The surface covered by this nanobody centered on a strand of its target, a nonstructural protein. The strand offered exposed nonpolar side chains, with charged residues around them, a helix on one side and further strands on the other.

Target sequence: MIYFIYAIYDRISGTYTEPHLEYNDGCAQRWFESILNGSKFRHSDFDLIQLGEYNVNTGALVPLKQKEVIMVGADNG

Starting nanobody: EVQLVESGGGLVRAGGSLRLSCAASLRTFRFSRYPAGWFRQDPGKEREFVAAIARNGVYTSYPDSVKGRFTISKDNARNAVYLQMNNLKPEDTAVYYCAVYKWDPERDKPLWYWGQGTQVTVSS

The two are predicted to dock like this:
Amino acid sequence: MIYFIYAIYDRISGTYTEPHLEYNDGCAQRWFESILNGSKFRHSDFDLIQLGEYNVNTGALVPLKQKEVIMVGADNG
Amino acid sequence: EVQLVESGGGLVRAGGSLRLSCAASLRTFRFSRYPAGWFRQDPGKEREFVAAIARNGVYTSYPDSVKGRFTISKDNARNAVYLQMNNLKPEDTAVYYCAVYKWDPERDKPLWYWGQGTQVTVSS
Repeated sequence: MIYFIYAIYDRISGTYTEPHLEYNDGCAQRWFESILNGSKFRHSDFDLIQLGEYNVNTGALVPLKQKEVIMVGADNG
Repeated sequence: EVQLVESGGGLVRAGGSLRLSCAASLRTFRFSRYPAGWFRQDPGKEREFVAAIARNGVYTSYPDSVKGRFTISKDNARNAVYLQMNNLKPEDTAVYYCAVYKWDPERDKPLWYWGQGTQVTVSS
């Protein structure tokens, strides 16, 4: 079974949050919104990024060849 | 190298509707791999965010100025992104740009890649 590794990229600082495992993009997007809604920061400063995979059968952590952007942060208006 | 080409713009009366379409010139390009968005711009001003859609097509976002009136969508089978614009107002007059948001490995950050734009004009 494969979980995916996600992080939130902060465009202002150029850094990433701690990695977060989610089953799919939908779960990761829900997590992304939850973290941003609980923060004092502008949502438009952040992006949801997929970094790699975690295999629960082998314990292997495998990075993607290239980071993939899942969702752009957006402000409420 | 991908070129995004918008279509469906034109002149419409206030209260009317338009549907913008976005296609890619490069055969191997797939909208299903990237978040997409729409922006608009008046001459001499900065581009204004209008809509975004996540890679999987489920999550969308809009500023208050268009929320409830505009809908972004993507159709993976047709390899296209759309903007449905309803209840148009004269204030919506602008050049509308399709864009995709993808990781740039040389700059090590995500960047927007823009189309050529299509004019939308809303008369009172």

Residues are numbered sequentially along each chain, not by an antibody scheme, and every replacement was in the binder. All structures and effects on binding come from computation, not experiment.

In the starting design, the first template, CDR1 lay against the target's V69 and I70. CDR2 reached the target helix at D25, Q29 and E33, while CDR3 spread across the target's Y9, D47, I49 and K67.

## Mutant 1

Y59->L, Y101->H and P105->G together were predicted to be harmful. L59 gave up the tyrosine's contact with the target's Q29, and the shorter H101 kept a hydrogen bond to target D47 but lost the one to R11. Position 105 remained peripheral, although glycine may have loosened CDR3.

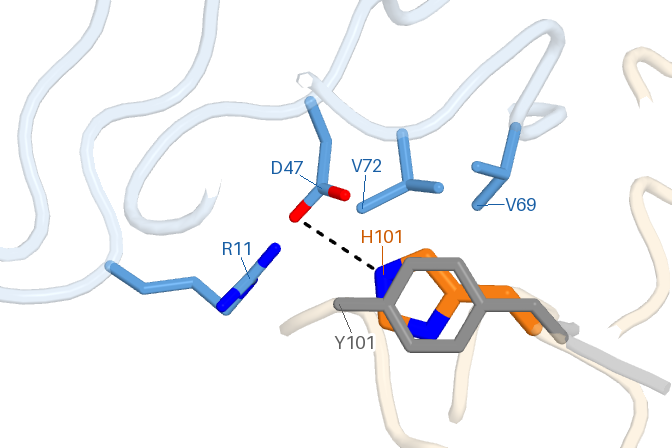
Y101->H near target R11, D47, V69 and V72, with the old side chain gray, the new one orange and target residues blue. In every panel, a dashed line is a polar contact in that particular model; the discussion ignores those that don't recur across predictions.

## Mutant 2

Predicted binding was weaker with R33->Q, A54->T and Y101->F. The F101 ring still rested against target D47, V69 and V72, but without a hydroxyl it lost the hydrogen bonds to R11 and D47. That may have outweighed the new bond from T54 to target Q29. Position 33 made only glancing contact before and after.

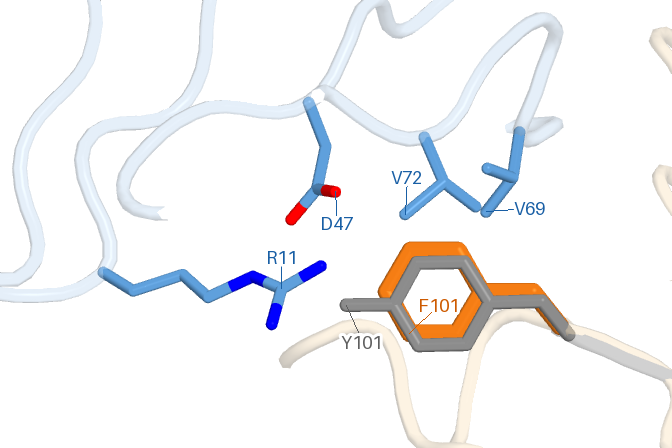
Y101->F beside target R11, D47, V69 and V72.

## Mutant 3

The combination of Y59->H, P105->S and K109->I was predicted to be harmless, with no clear gain. H59 formed a hydrogen bond to the target's E33, while I109 largely lost the lysine's packing against target Y9, and S105 stayed at the rim. Gain and loss may have canceled, and the template was retained.

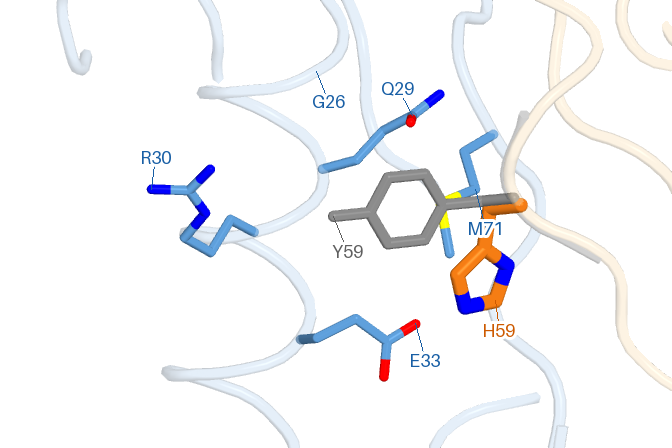
Y59->H among target G26, Q29, R30, E33 and M71.

## Mutant 4

With Y34->V, V58->Q and Y59->H, the nanobody was more likely to bind, by the model. H59 again hydrogen-bonded to target E33 and lay against M71. V34 now grazed target V69, and Q58 brushed G26 and Q29, where neither predecessor had a steady contact. Since H59 had also appeared in the neutral mutant 3, it could not simply take the credit. All three replacements entered the template.

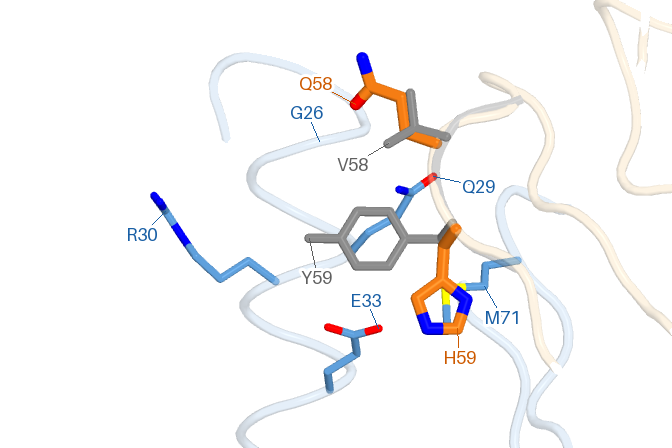
Y59->H and V58->Q with target G26, Q29, R30, E33 and M71.

## Mutant 5

N56->L, Y101->K and W103->F gave stronger predicted binding. K101 exchanged the tyrosine's hydrogen bonds for a salt bridge with target D47, while still lying against V72. Lysine plausibly suited a site where a carboxylate adjoins nonpolar surface. The smaller F103 left target Y16 but kept I49, Q66 and K67 and reached V69. L56 lost a hydrogen bond to target Q29. This mutant became the template.

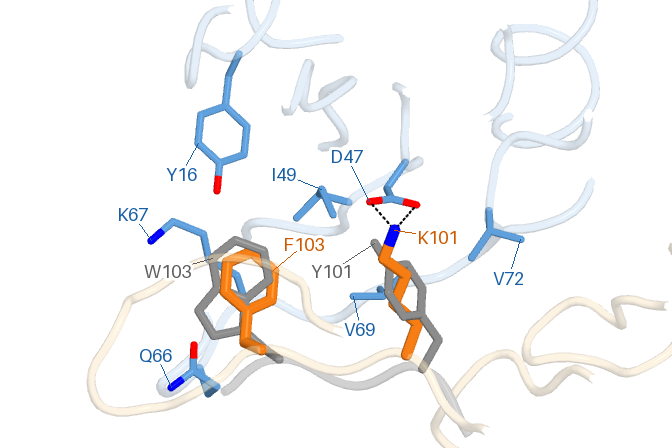
W103->F and Y101->K against target Y16, D47, I49, Q66, K67, V69 and V72.

## Mutant 6

L56->A with S61->F left predicted binding about the same. F61 covered target M71 and A74, where serine had only skimmed A74, but A56 surrendered most of the leucine's contact with target D25. Surface gained in one place may have been paid for in the other. Neither replacement was kept.

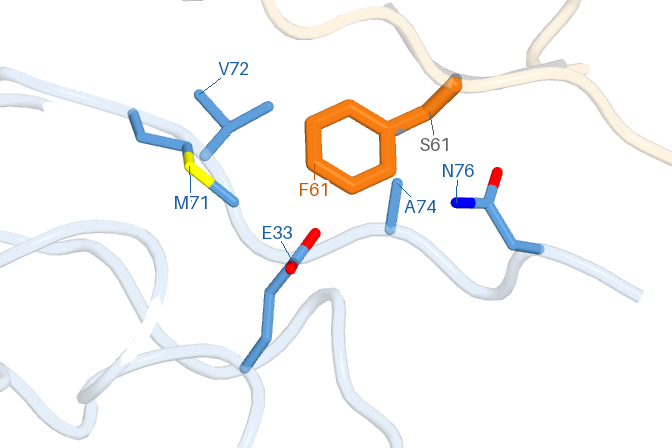
S61->F near target E33, M71, V72, A74 and N76.

## Mutant 7

R33->Y, P35->L and R55->Y were predicted to be very harmful, and the model could no longer place the nanobody reliably. In the template, R55 had formed salt bridges with target D25 and E68, a hydrogen bond to Q50 and a backbone pairing with I70. R33 had also paired with target E68, and P35 had sat against the strand from V69 to V72. Removing both positive charges from this acidic patch was a likely cause, though the bulkier leucine could have contributed.

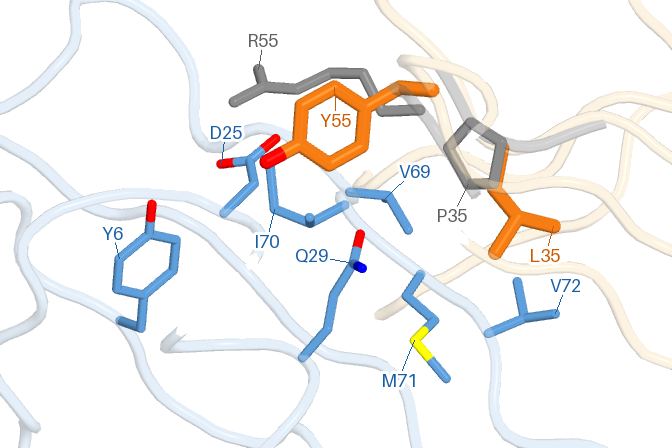
R55->Y and P35->L, laid onto the template's pose, with target Y6, D25, Q29 and V69 to V72.

## Mutant 8

Predicted binding fell sharply with F103->V and W112->L. V103 made a backbone hydrogen bond to target Q66 and still met K67, but no longer reached I49 or V69. L112 lost the tryptophan's hold on target V72. Shrinking both aromatics probably left too much nonpolar surface uncovered.

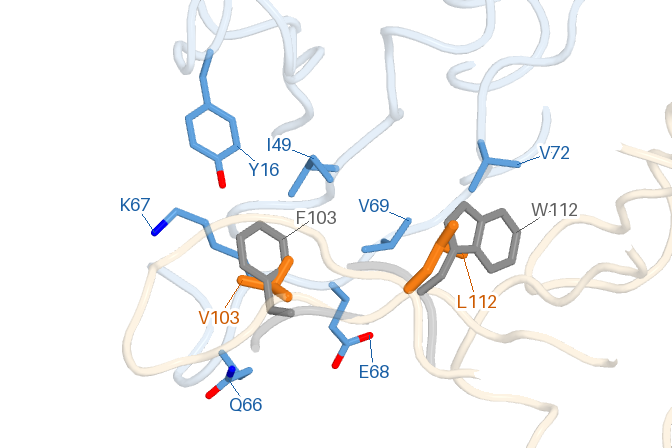
F103->V and W112->L with target Y16, I49, Q66 to V69, and V72.

## Mutant 9

R55->L together with D108->P made the nanobody far less likely to bind, by the model, which found no dependable arrangement for the complex. Leucine could not reproduce the arginine's salt bridges to target D25 and E68. Proline removed the charge that had paired with target K67 and may also have distorted CDR3. Either change could have been responsible.

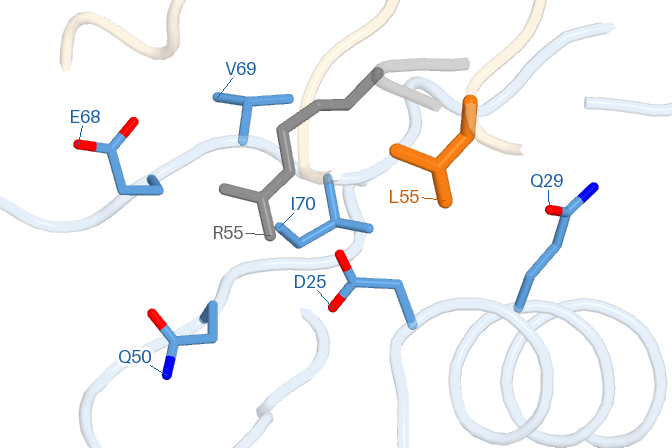
R55->L near target D25, Q29, Q50, E68, V69 and I70.

## Mutant 10

L56->N and S61->L were predicted to be helpful. L61 settled against target M71 and A74, a nonpolar patch that serine had hardly used. The restored N56 only brushed target D25 and G26, though a polar residue may sit more comfortably than leucine beside an aspartate. Elsewhere, binder P110 gained contact with target D47, while P35 let go of V72 and H59 of M71. Both replacements were carried into the template.

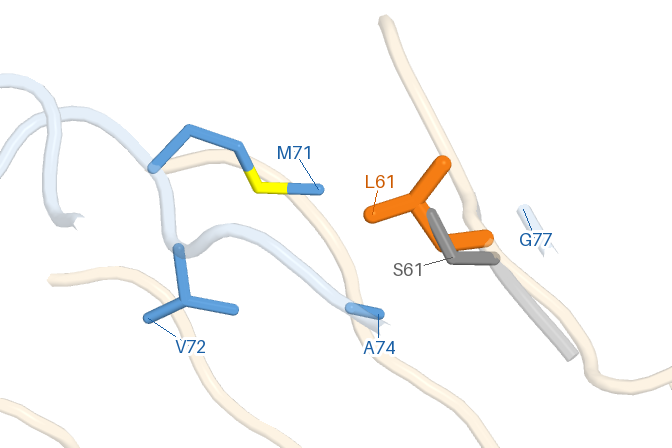
S61->L beside target M71, V72, A74 and G77.

## Mutant 11

The model gave weaker binding for I53->F, P105->S and K109->I. F53 and S105 lost faint contacts with target M71 and Q66, respectively, and position 109 still only grazed target Y9. These marginal changes explained little. Binder F103 also slipped off target Q66, and P110 off D47, hinting at a shift in CDR3.

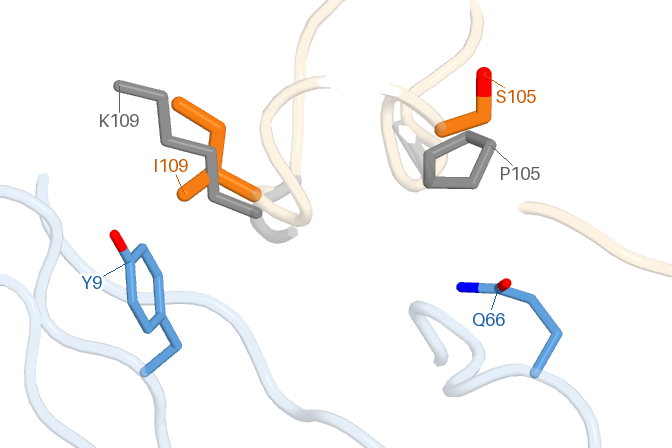
K109->I and P105->S with target Y9 and Q66.

## Mutant 12

A54->S, H59->Y and K101->R were predicted to be neutral as a set, so the template stood. R101 preserved the salt bridge to target D47, although it brought its charge close to target R11. S54 met target M71 as alanine had, and Y59 traded the bond to target E33 for contact with G26. Either basic residue seemed workable at 101.

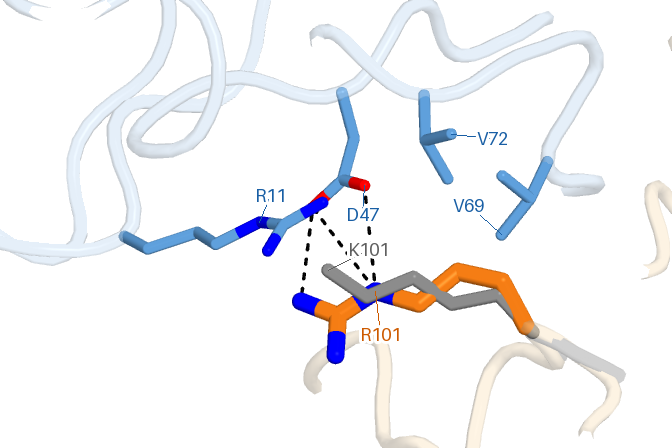
K101->R among target R11, D47, V69 and V72.

## Mutant 13

Predicted binding hardly moved with F103->M and P105->L, and neither was adopted. M103 lay against target K67 and V69, giving up I49 and Q66, while L105 took up the contact with Q66. A long nonpolar side chain could apparently stand in for the ring, at least with leucine nearby.

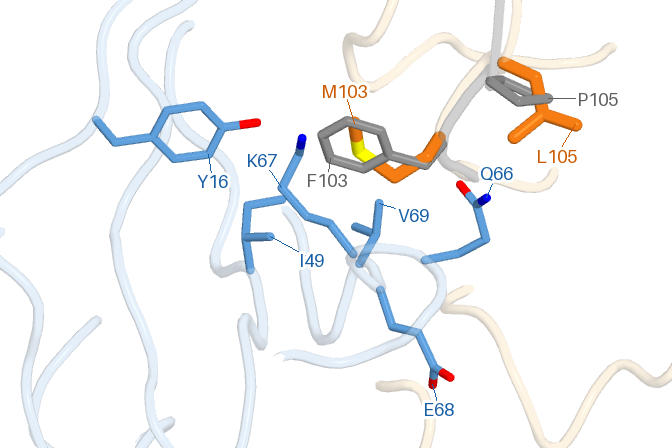
F103->M and P105->L with target Y16, I49 and Q66 to V69.

## Mutant 14

H59->Y, K101->Y and F103->W, all returns to starting residues, made predicted binding much weaker. Y101 recovered its hydrogen bonds to target R11 and D47 at the expense of the salt bridge, and W103 regained target Y16. Y59 bonded to the backbone of target G26 instead of to E33, and binder F49 lost target A74. Because Y59 had been tolerated in mutant 12, suspicion fell mainly on 101 and 103, which this mutant could not separate.

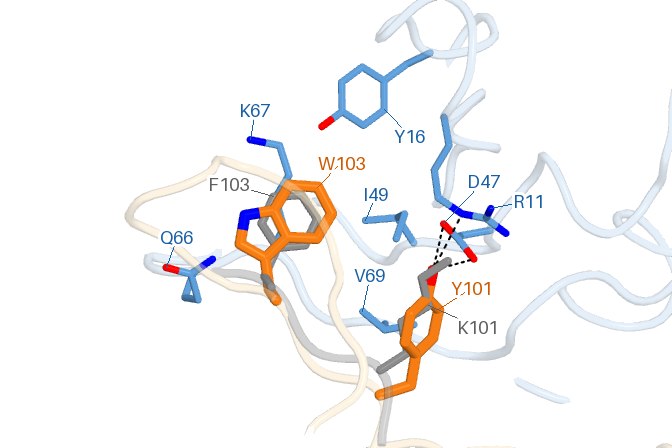
F103->W and K101->Y against target R11, Y16, D47, I49, Q66, K67 and V69.

## Mutant 15

R33->Q, A54->G and L61->F lowered the modelled likelihood of binding. Q33 could not maintain the salt bridge to target E68, and G54 lacked the methyl group that had rested on target M71. F61 also left M71, lying instead along target A74, D75 and N76. The lost charge pair and thinner coverage of M71 were both plausible costs.

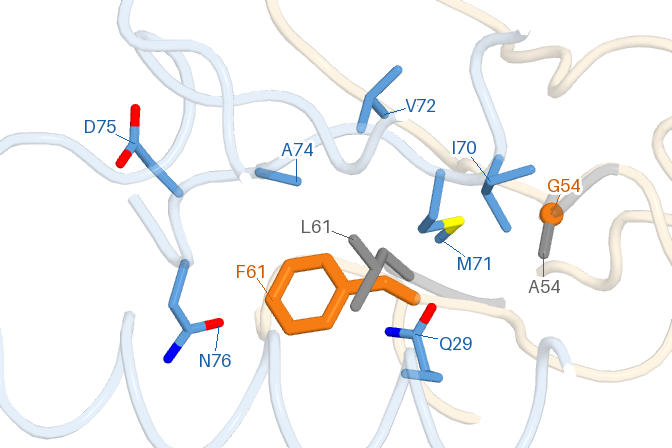
L61->F and A54->G with target Q29, I70 to V72, and A74 to N76.

## Mutant 16

P35->M, K109->R and P110->N proved highly harmful in the prediction. M35 added contact with target V72, and N110 hydrogen-bonded to target D47 but abandoned Y9, as did R109. Binder D108, though unchanged, lost its salt bridge to target K67. Removing two prolines may have relaxed loop shapes on which the interface depended.

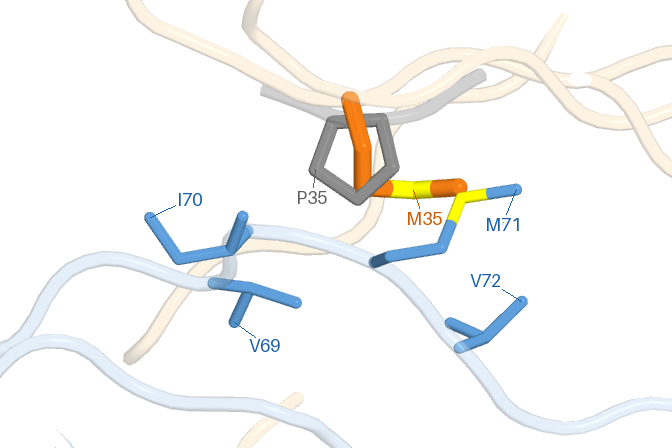
P35->M over target V69, I70, M71 and V72.

## Mutant 17

H59->Y with P105->S was predicted to be harmless, but offered no advance on the template. Y59 lay against target G26 and Q29 without the histidine's hydrogen bond to E33, and S105 stayed at the fringe of target Q66. As in mutant 12, the bond to E33 appeared dispensable.

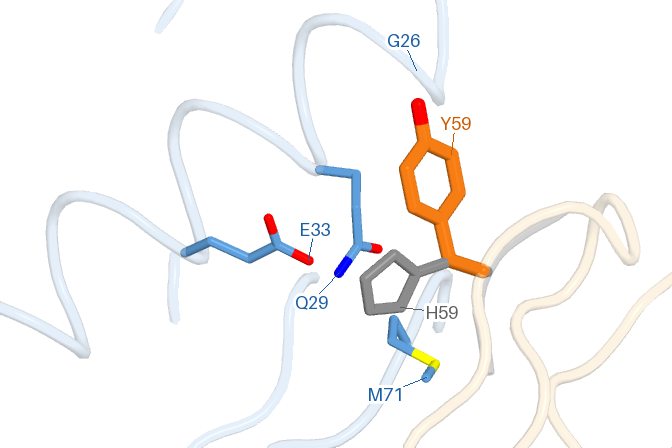
H59->Y near target G26, Q29, E33 and M71.

## Mutant 18

The nanobody was much less likely to bind, by the model, after R33->L, R55->N and N56->Y. L33 lost the salt bridge to target E68. N55 offered a single hydrogen bond to target D25 in place of the arginine's network with D25, Q50, E68 and I70. Y56 leaned against D25, but this probably did little to make up for the missing charges.

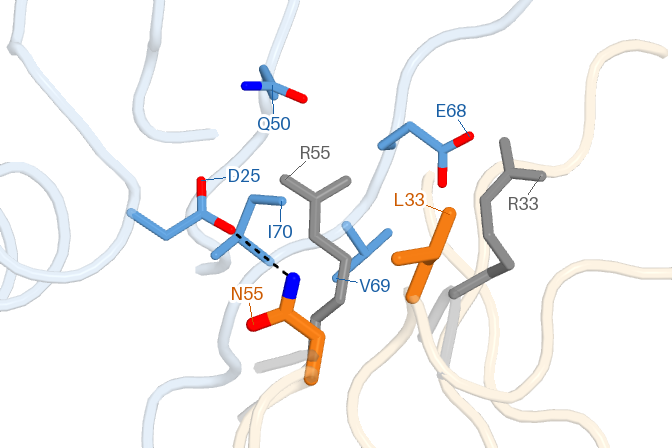
R55->N and R33->L with target D25, Q50, E68, V69 and I70.

## The overall design

Mutant 10 was the best design, with a confidently modelled interface and far stronger predicted binding than the start. It carried Y34->V, V58->Q, Y59->H, S61->L, Y101->K and W103->F, with position 56 back to asparagine.

Final nanobody: EVQLVESGGGLVRAGGSLRLSCAASLRTFRFSRVPAGWFRQDPGKEREFVAAIARNGQHTLYPDSVKGRFTISKDNARNAVYLQMNNLKPEDTAVYYCAVKKFDPERDKPLWYWGQGTQVTVSS

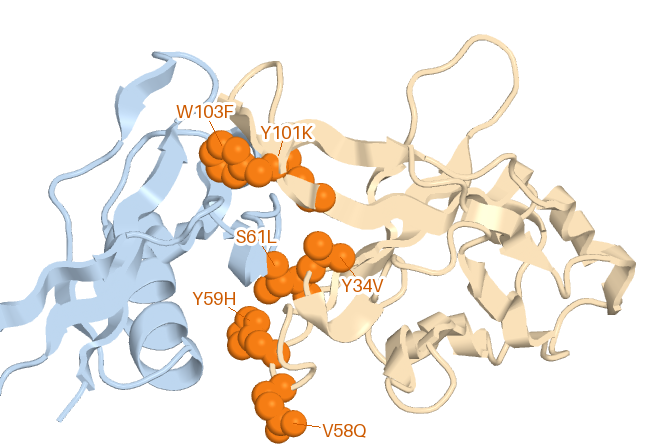
The whole final complex, with the target pale blue, the binder pale orange and side chains that differ from the start as orange spheres.

## What the target wants

The predictions favored complementary charges around a nonpolar center, although every mutant combined replacements and individual roles remain inferences. On the binder, they favored R55 facing target D25 and E68, supported by R33, along with lysine or arginine at 101 for target D47, and D108 for target K67.

For packing, they favored P35 and A54 over the target's V69 to M71, leucine at 61 on M71 and A74, W112 on V72, and P110 on Y9. Binder position 103 suited phenylalanine against target I49 and K67, with methionine tolerated alongside L105. Position 59 accepted histidine or tyrosine, and 105 appeared permissive.

The changes to avoid were those accompanying the largest predicted losses: removing R55, replacing P35 or the CDR3 residues D108 and P110, shrinking 103 and 112 together, and restoring tyrosine at 101 with tryptophan at 103.